An arginine, long and positively charged, sits on a short helix of the DNA translocase FtsK from Pseudomonadota. The surface around it is our target, and the binder is a 94-residue minibinder.

Target sequence, which may be one domain of the protein: APGESSGEADPMYDQAVAIVLQHRKASISLVQRHLRIGYNRAARLLEQMEKSGLVGALAANEDLSRFIL

Starting binder: SSAEKEEIKEEILNRAMQKLMDSFDKVEKKALESGSVSAKDFAKILKKIAEEEIEKVKKEAEKNGLDPDEVVAEAKKRAREMAKDYIDEFKEKQ

Co-folded model of the target and the binder:
């Protein structure tokens, strides 16, 4: 739900989500290289996506439109 | 201290991964512009570049008093993941 999102203090989070959705792949190296950020920061962004359910939804090949907004 | 060595290890690894990204980007651009480089040939080129950079990582780890086997193992893991992503995207872009 839009009003209940949490844990996105990193300003690159939305961009990282866009990268993962564009490539349909939740990869640390993918996020790291497209955003030109360090490994640990990319890993933390993916942890946030995992907690939001995006990584699980991607693995299940679900409709991902709920994560765009 | 242990915390200081972990920070140095991450600096070495991030610098190496940045160099790999720069090199892989250049090779990818040339290979796509050529139109005659197979995914297999592209993968061979990336492997050679990664192996050379990992050797530098080993020397940097030794210079800084770190366990070179530990740092190299992590570098290989990150380089393999990165190369796989580049190869997958190369196949899609061809």
């Amino acid at each position: 739900a839009p009003g209940e999102s949490s844990g996105e203090a990193d300003p690159m989070y939305d961009q990282a989500v866009a990268i993962v959705l564009q490539h349909r792949k939740a990869s640390i190296s993918l996020v790291q290289r497209h955003l030109r950020i360090g490994y640990n920061r990319a890993a933390r962004l993916l942890e946030q996506m995992e907690k939001s359910g995006l990584v699980g939804a991607l693995a299940a090949n679900e409709d991902l439109s709920r994560f765009i907004l | 201290s242990s915390a200081e060595k972990e920070e140095i290890k991450e600096e070495i690894l991030n610098r190496a991964m940045q160099k790999l990204m720069d090199s892989f980007d250049k090779v990818e651009k040339k290979a796509l512009e050529s139109g005659s480089v197979s995914a297999k040939d592209f993968a061979k080129i990336l492997k050679k570049i990664a192996e050379e950079e990992i050797e530098k990582v080993k020397k940097e780890a030794e210079k800084n008093g770190l366990d070179p086997d530990e740092v190299v193992a992590e570098a290989k893991k990150r380089a393999r993941e990165m190369a796989k992503d580049y190869i997958d995207e190369f196949k899609e872009k061809q």

Every structure and outcome here is a computer's prediction about the interface, and none is a laboratory measurement. Each step makes one or two swaps in the binder and compares the result with the best design so far. At the outset that is the starting binder, which has no reliable placement on the target.

The first step is Arg78Thr, which shortens a side chain in the binder's third helix and removes its charge. Without a trustworthy pose, the arginine has no known partners. The variant ranks worse. It too lacks a settled position, so contacts cannot explain the loss, and Arg78 stays.

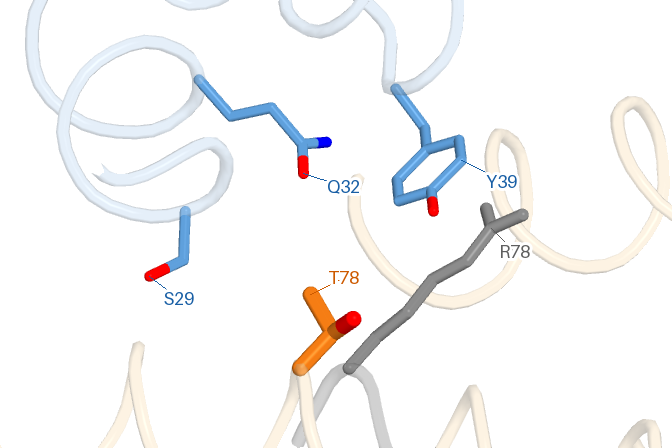
Arg78Thr near the target's Ser29, Gln32 and Tyr39, with the old side chain in gray, the new one in orange and target residues in blue. Dashes in these pictures mark polar contacts in a single prediction; the description keeps to bonds found in a majority of the models.

Asn14Val replaces a polar residue in the first helix, also without known partners, with a branched, nonpolar one. The predicted effect is negative. The binder's placement remains uncertain, offering no structural reason, and the swap is dropped.

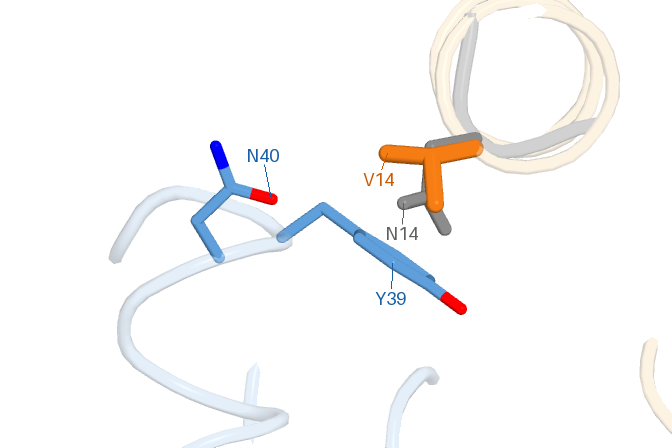
Asn14Val near the target's Tyr39 and Asn40, with the old binder laid onto the new pose.

Glu89Ser trades an acid in the third helix, whose contacts are likewise unknown, for a small hydroxyl side chain. The swap is predicted to be harmless, but it brings neither a gain nor a dependable pose. The starting binder remains the best design so far.

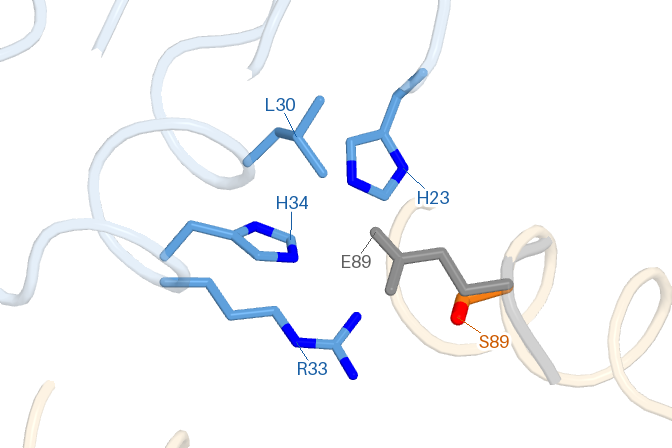
Glu89Ser with the target's His23, Leu30, Arg33 and His34.

The next step pairs Glu28Leu in the first helix with Met82Ile in the third. Neither old residue can be assigned a contact. Together the swaps are predicted to be helpful, and the binder now takes a definite position. Leu28 grazes the target's Arg33, and Ile82 rests against the target's Ser29. These nonpolar side chains may help the two helices present a common face, although neither can be credited separately. Both are carried forward.

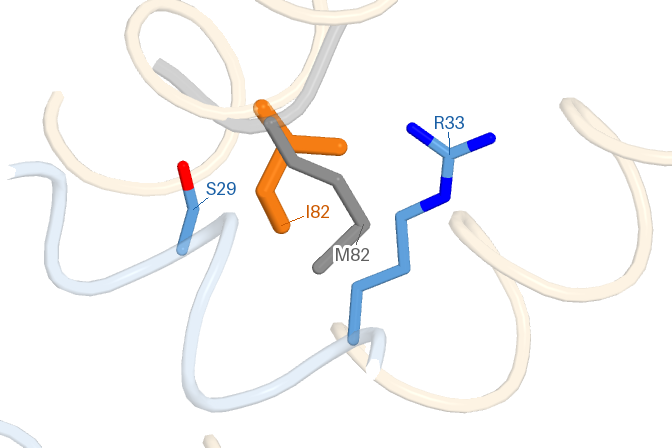
Met82Ile with the target's Ser29 and Arg33.

Glu10Asp and Asp88Arg come next. Glu10, in the first helix, lightly touches the target's Tyr39 and Asn40, while Asp88, in the third, forms a salt bridge with the target's Lys25. The result is a large predicted loss, and the pose becomes unreliable. Facing a lysine with an arginine plausibly turns attraction into repulsion, though the shorter acid at position 10 may share the blame. Neither swap is kept.

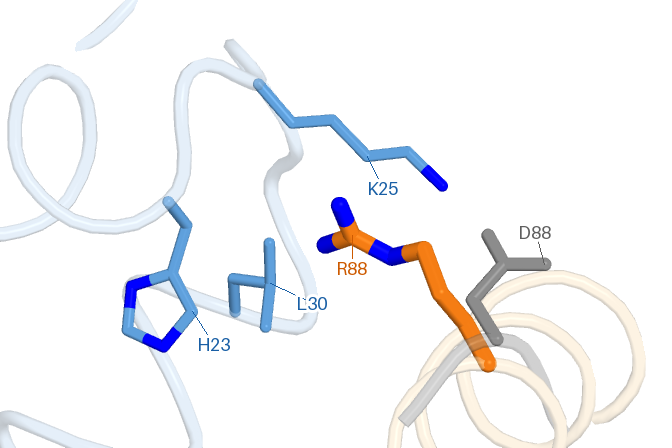
Asp88Arg with the target's His23, Lys25 and Leu30.

Asn14Val is now tried on the new background. Here Asn14 lies against the target's Gly38 and forms a hydrogen bond to the backbone of its Tyr39. The variant ranks far worse and has no dependable pose. Glycine leaves the neighboring backbone accessible to a small polar group. Valine's side chain cannot form a hydrogen bond there, which probably accounts for the damage, so the asparagine stays.

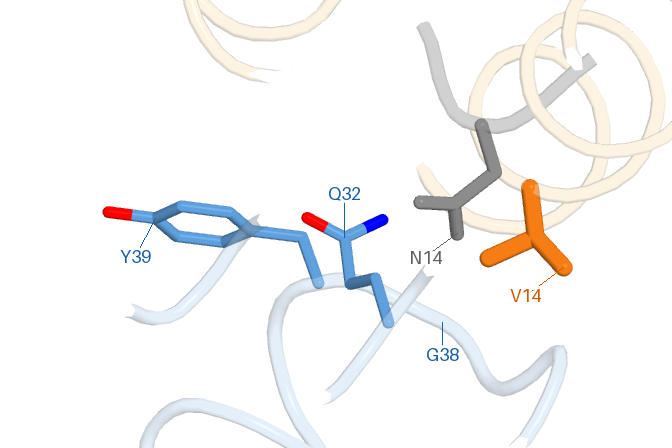
Asn14Val with the target's Gln32, Gly38 and Tyr39.

Met21Phe changes a first-helix residue that presses against the target's Gln32 and Arg33. The predicted effect is positive. Phenylalanine keeps the same two partners, so the gain may lie in the quality of the fit. Glutamine and arginine have polar tips but hydrocarbon stems, and a flat, rigid ring may cover those stems better than a flexible methionine does. Phe21 joins the best design so far.

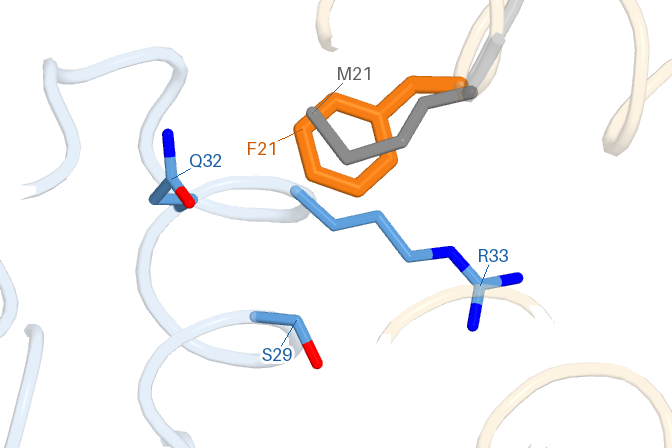
Met21Phe with the target's Ser29, Gln32 and Arg33.

Asp25Glu and Asp85Lys alter two acids at once. The binder's Asp25, in the first helix, makes a salt bridge with the target's Arg33. Asp85, in the third, makes one with the target's Lys25, forms hydrogen bonds to its Ser27 and Ser29, and leans on its Leu30. The pair is predicted to be very harmful, and the binder loses its defined position. The charge reversal is the likelier cause, since lysine can neither pair with another lysine nor accept those hydrogen bonds. The longer acid at position 25 is not tested alone, however, and both aspartates are retained.

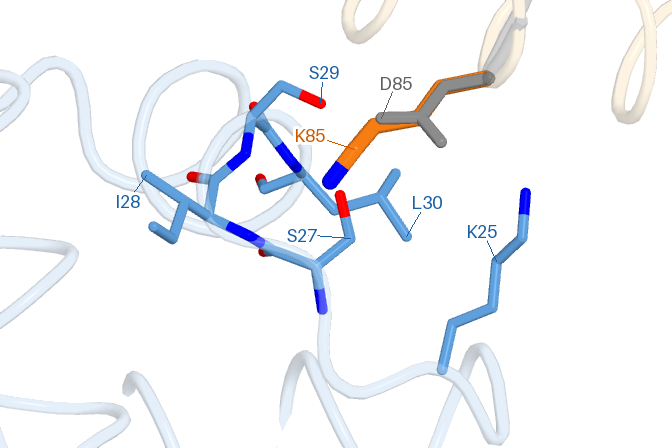
Asp85Lys, with the variant laid onto the earlier design's pose, beside the target's Lys25, Ser27, Ile28, Ser29 and Leu30.

Phe21Tyr adds a hydroxyl to the ring that covers the target's Gln32 and Arg33. This variant ranks far worse. Yet tyrosine keeps both contacts and adds a hydrogen bond to the backbone of the target's Ser29, while the binder's Asn14 gains one to Gln32. The contacts do not explain the loss. Perhaps the hydroxyl is awkward to accommodate in so close a fit. More hydrogen bonds need not mean a better design, and Phe21 stays.

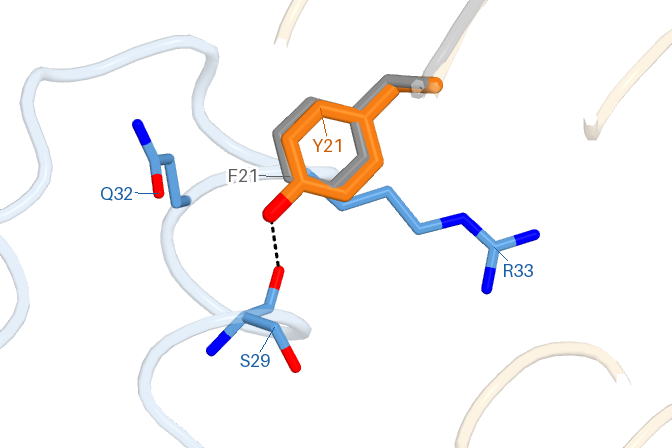
Phe21Tyr with the target's Ser29, Gln32 and Arg33.

Glu92Arg reverses a charge near the end of the third helix, where the glutamate has no lasting contact with the target. The ranking is essentially unchanged. Arginine finds no partner either, which is probably why this reversal is tolerated. It is not adopted.

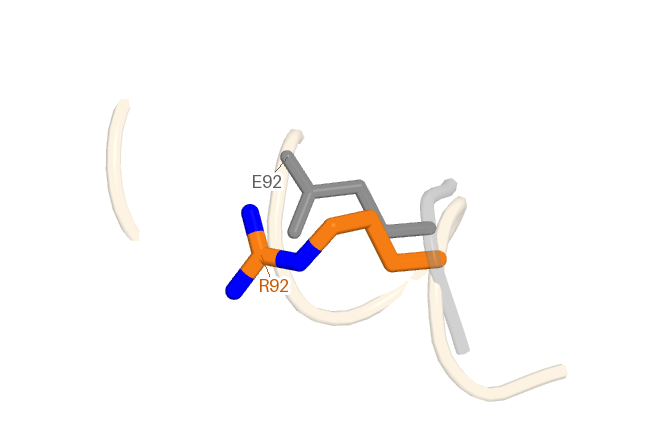
Glu92Arg, with no target residue close enough to be drawn.

Asn14Gln keeps the amide but lengthens the side chain that meets the target's Gly38 and the backbone of its Tyr39. The predicted effect is strongly negative. Glutamine only brushes the target's Gln32, Gly38 and Tyr39, and the backbone hydrogen bond is gone. A new contact between the binder's Phe21 and the target's Ser29 does not compensate. Taken with the valine result, this suggests that the position needs both a polar group and the right reach. Asn14 is retained.

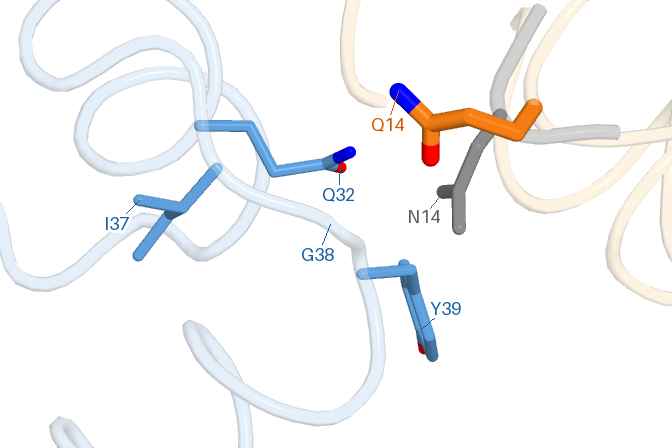
Asn14Gln with the target's Gln32, Ile37, Gly38 and Tyr39.

Gln18Met acts one turn further along the first helix, where the glutamine makes only glancing contact with the target's Arg36. The swap brings a predicted gain. Methionine settles against both Arg36 and Ile37 in the target's loop, and the binder's Asn14 picks up a hydrogen bond to the target's Gln32. A long, nonpolar side chain probably suits the arginine's stem and the adjoining isoleucine better than an amide does. Met18 is carried forward.

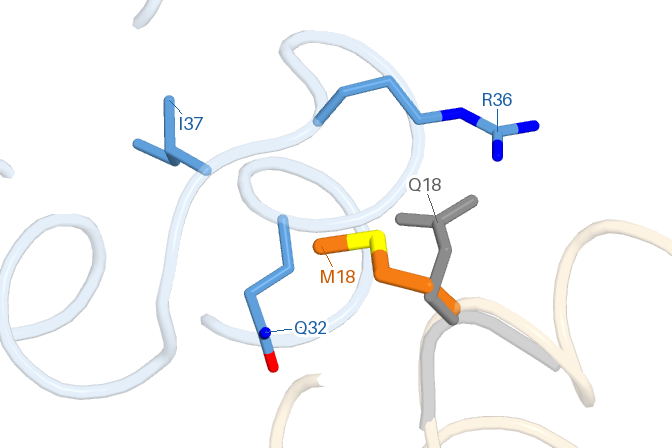
Gln18Met with the target's Gln32, Arg36 and Ile37.

Glu10His and Lys77Ile change two residues at the rim of the interface. Glu10 skims the target's Tyr39 and Asn40, and Lys77, in the third helix, skims the same tyrosine. The combination is predicted to be harmful. His10 forms a hydrogen bond to Asn40, while Ile77 makes no steady contact. These small changes do not clearly account for the loss or show which swap causes it, and both are discarded.

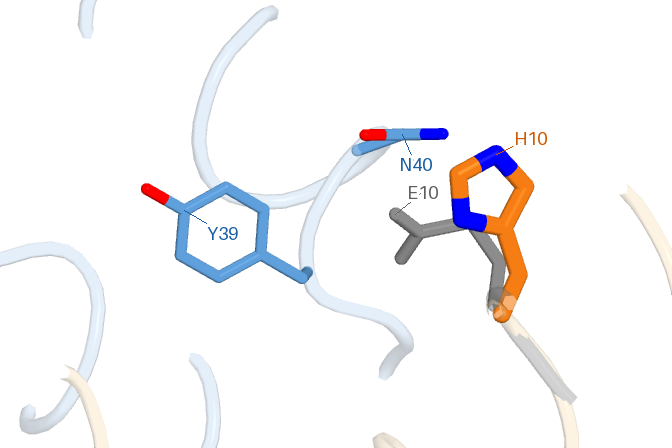
Glu10His with the target's Tyr39 and Asn40.

Ser38Thr adds a methyl group in a binder loop, where the serine makes no regular contact with the target. The predicted effect is neutral. Threonine also stays clear of the interface, as might be expected for so modest a change, and the serine is kept.

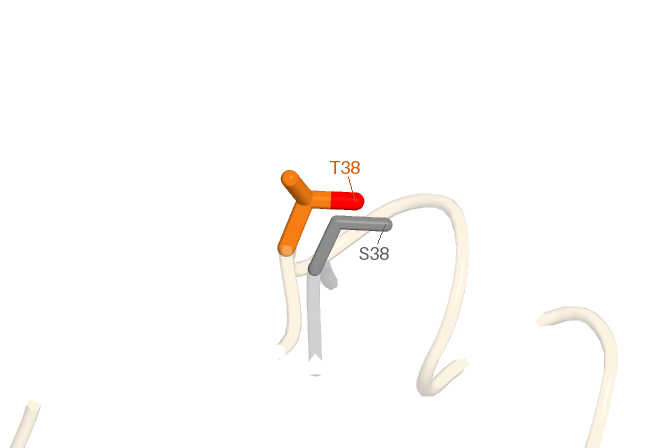
Ser38Thr, with no target residue near enough to be drawn.

Met17Ala in the first helix is combined with Glu74Leu in the third. Met17 has no persistent target contact, and Glu74 only just reaches the target's Tyr39. The pair ranks better. Ala17 now lightly touches the target's Gln32, while Leu74 has no steady partner on the target, so the contacts explain little. A smaller residue at 17 might let the helix sit closer, or either swap might improve the binder's own packing. Both enter the best design so far.

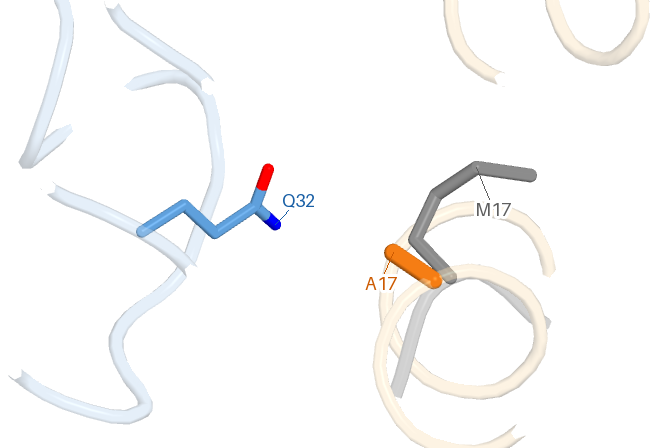
Met17Ala with the target's Gln32.

Lys9Met removes a positive charge early in the first helix, from a residue that does not engage the target. It is predicted to be harmless, with no benefit either. Methionine is just as uninvolved, presumably leaving the interface as it was, and the swap is not taken up.

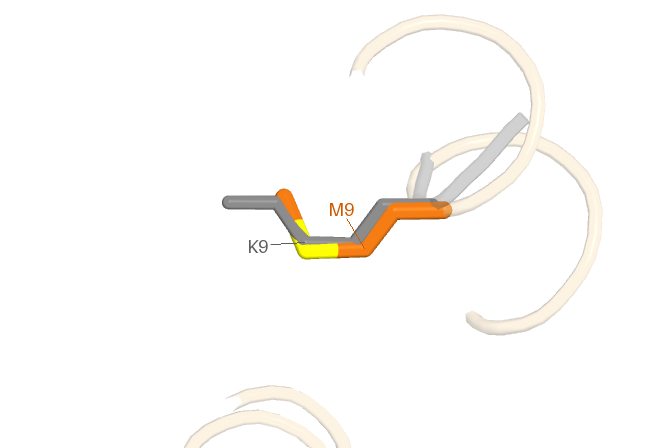
Lys9Met, with no target residue within drawing range.

Met18Ala and Phe21Leu shrink two neighbors on the first helix. Met18 rests on the target's Arg36 and Ile37, and Phe21 on its Gln32 and Arg33. A large predicted loss follows. Ala18 no longer holds contact with the target, and Leu21 keeps only Arg33. The binder's Asn14 also loses its hydrogen bond to the target's Gln32, and the binder's Asp22 its salt bridge with Arg36. The binder's Ile82 regains a contact with the target's Ser29 that had lapsed along the way, but this is not enough. The two bulky residues seem to support the polar contacts around them, though their shares cannot be separated. Both stay.

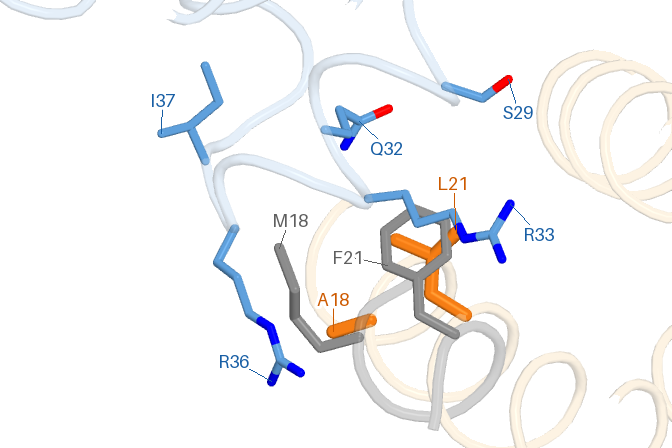
Phe21Leu and Met18Ala with the target's Ser29, Gln32, Arg33, Arg36 and Ile37.

Phe21Glu comes with Leu28Pro, both in the first helix. Phe21 covers the target's Gln32 and Arg33, and Leu28 sits at the edge of that arginine. The predicted effect is severely negative, with no reliable pose left. An acid might seem a natural partner for arginine, but it gives up the ring's broad surface, and proline tends to break a helix. Either could be responsible, and neither is kept.

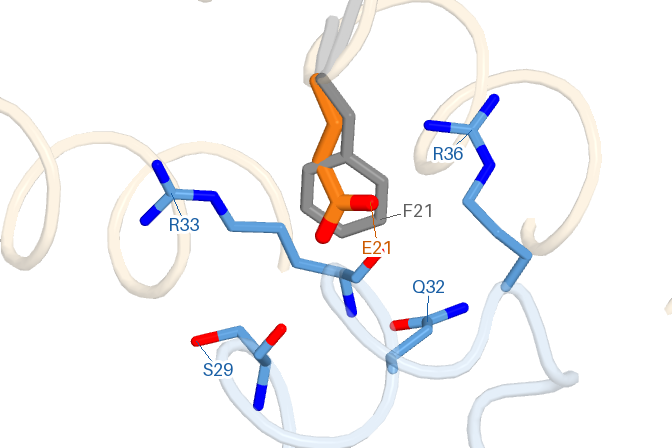
Phe21Glu, with the variant laid onto the earlier design's pose, beside the target's Ser29, Gln32, Arg33 and Arg36.

The best design overall carries Met17Ala, Gln18Met, Met21Phe, Glu28Leu, Glu74Leu and Met82Ile. It ranks far better than the start, and its interface is predicted with confidence.

Final binder: SSAEKEEIKEEILNRAAMKLFDSFDKVLKKALESGSVSAKDFAKILKKIAEEEIEKVKKEAEKNGLDPDEVVALAKKRAREIAKDYIDEFKEKQ

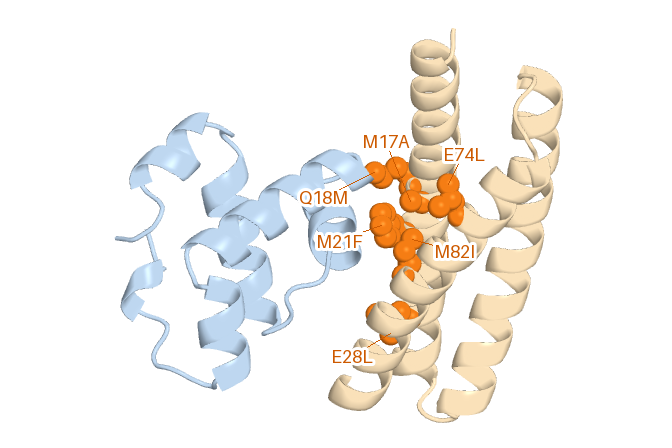
The final complex, with the target in pale blue, the binder in pale orange and the side chains that differ from the start as orange spheres.

For this target, the predictions favor a nonpolar center surrounded by acids and precisely placed polar groups. On the binder's first helix, position 21 does best with phenylalanine over the target's Gln32 and Arg33, and position 18 with a long, nonpolar side chain against the target's Arg36 and Ile37. Position 14 favors asparagine, which fits against the target's Gly38 and forms hydrogen bonds with its Gln32 and the backbone of its Tyr39. From the third helix, the binder's Arg78 lies on that tyrosine.

The target's positive charges are met by binder acids: Asp22 pairs with Arg36, Asp25 and Glu89 with Arg33, and Asp85 and Asp88 with Lys25. Asp85 also forms hydrogen bonds to the target's Ser27, Ser29 and Leu30 backbone, while the binder's Tyr86 both packs against Arg33 and bonds to it. The binder's Lys84 remains near the target's Lys25, a possible repulsion that no step tests.

The predictions argue against valine or glutamine at binder position 14 and tyrosine at 21. Less directly, because the swaps come in pairs, they discourage positive charges at 85 and 88, smaller side chains at 18 and 21, an acid at 21 and proline within the first helix. The swaps tried away from the interface, at positions 9, 38 and 92, make little predicted difference.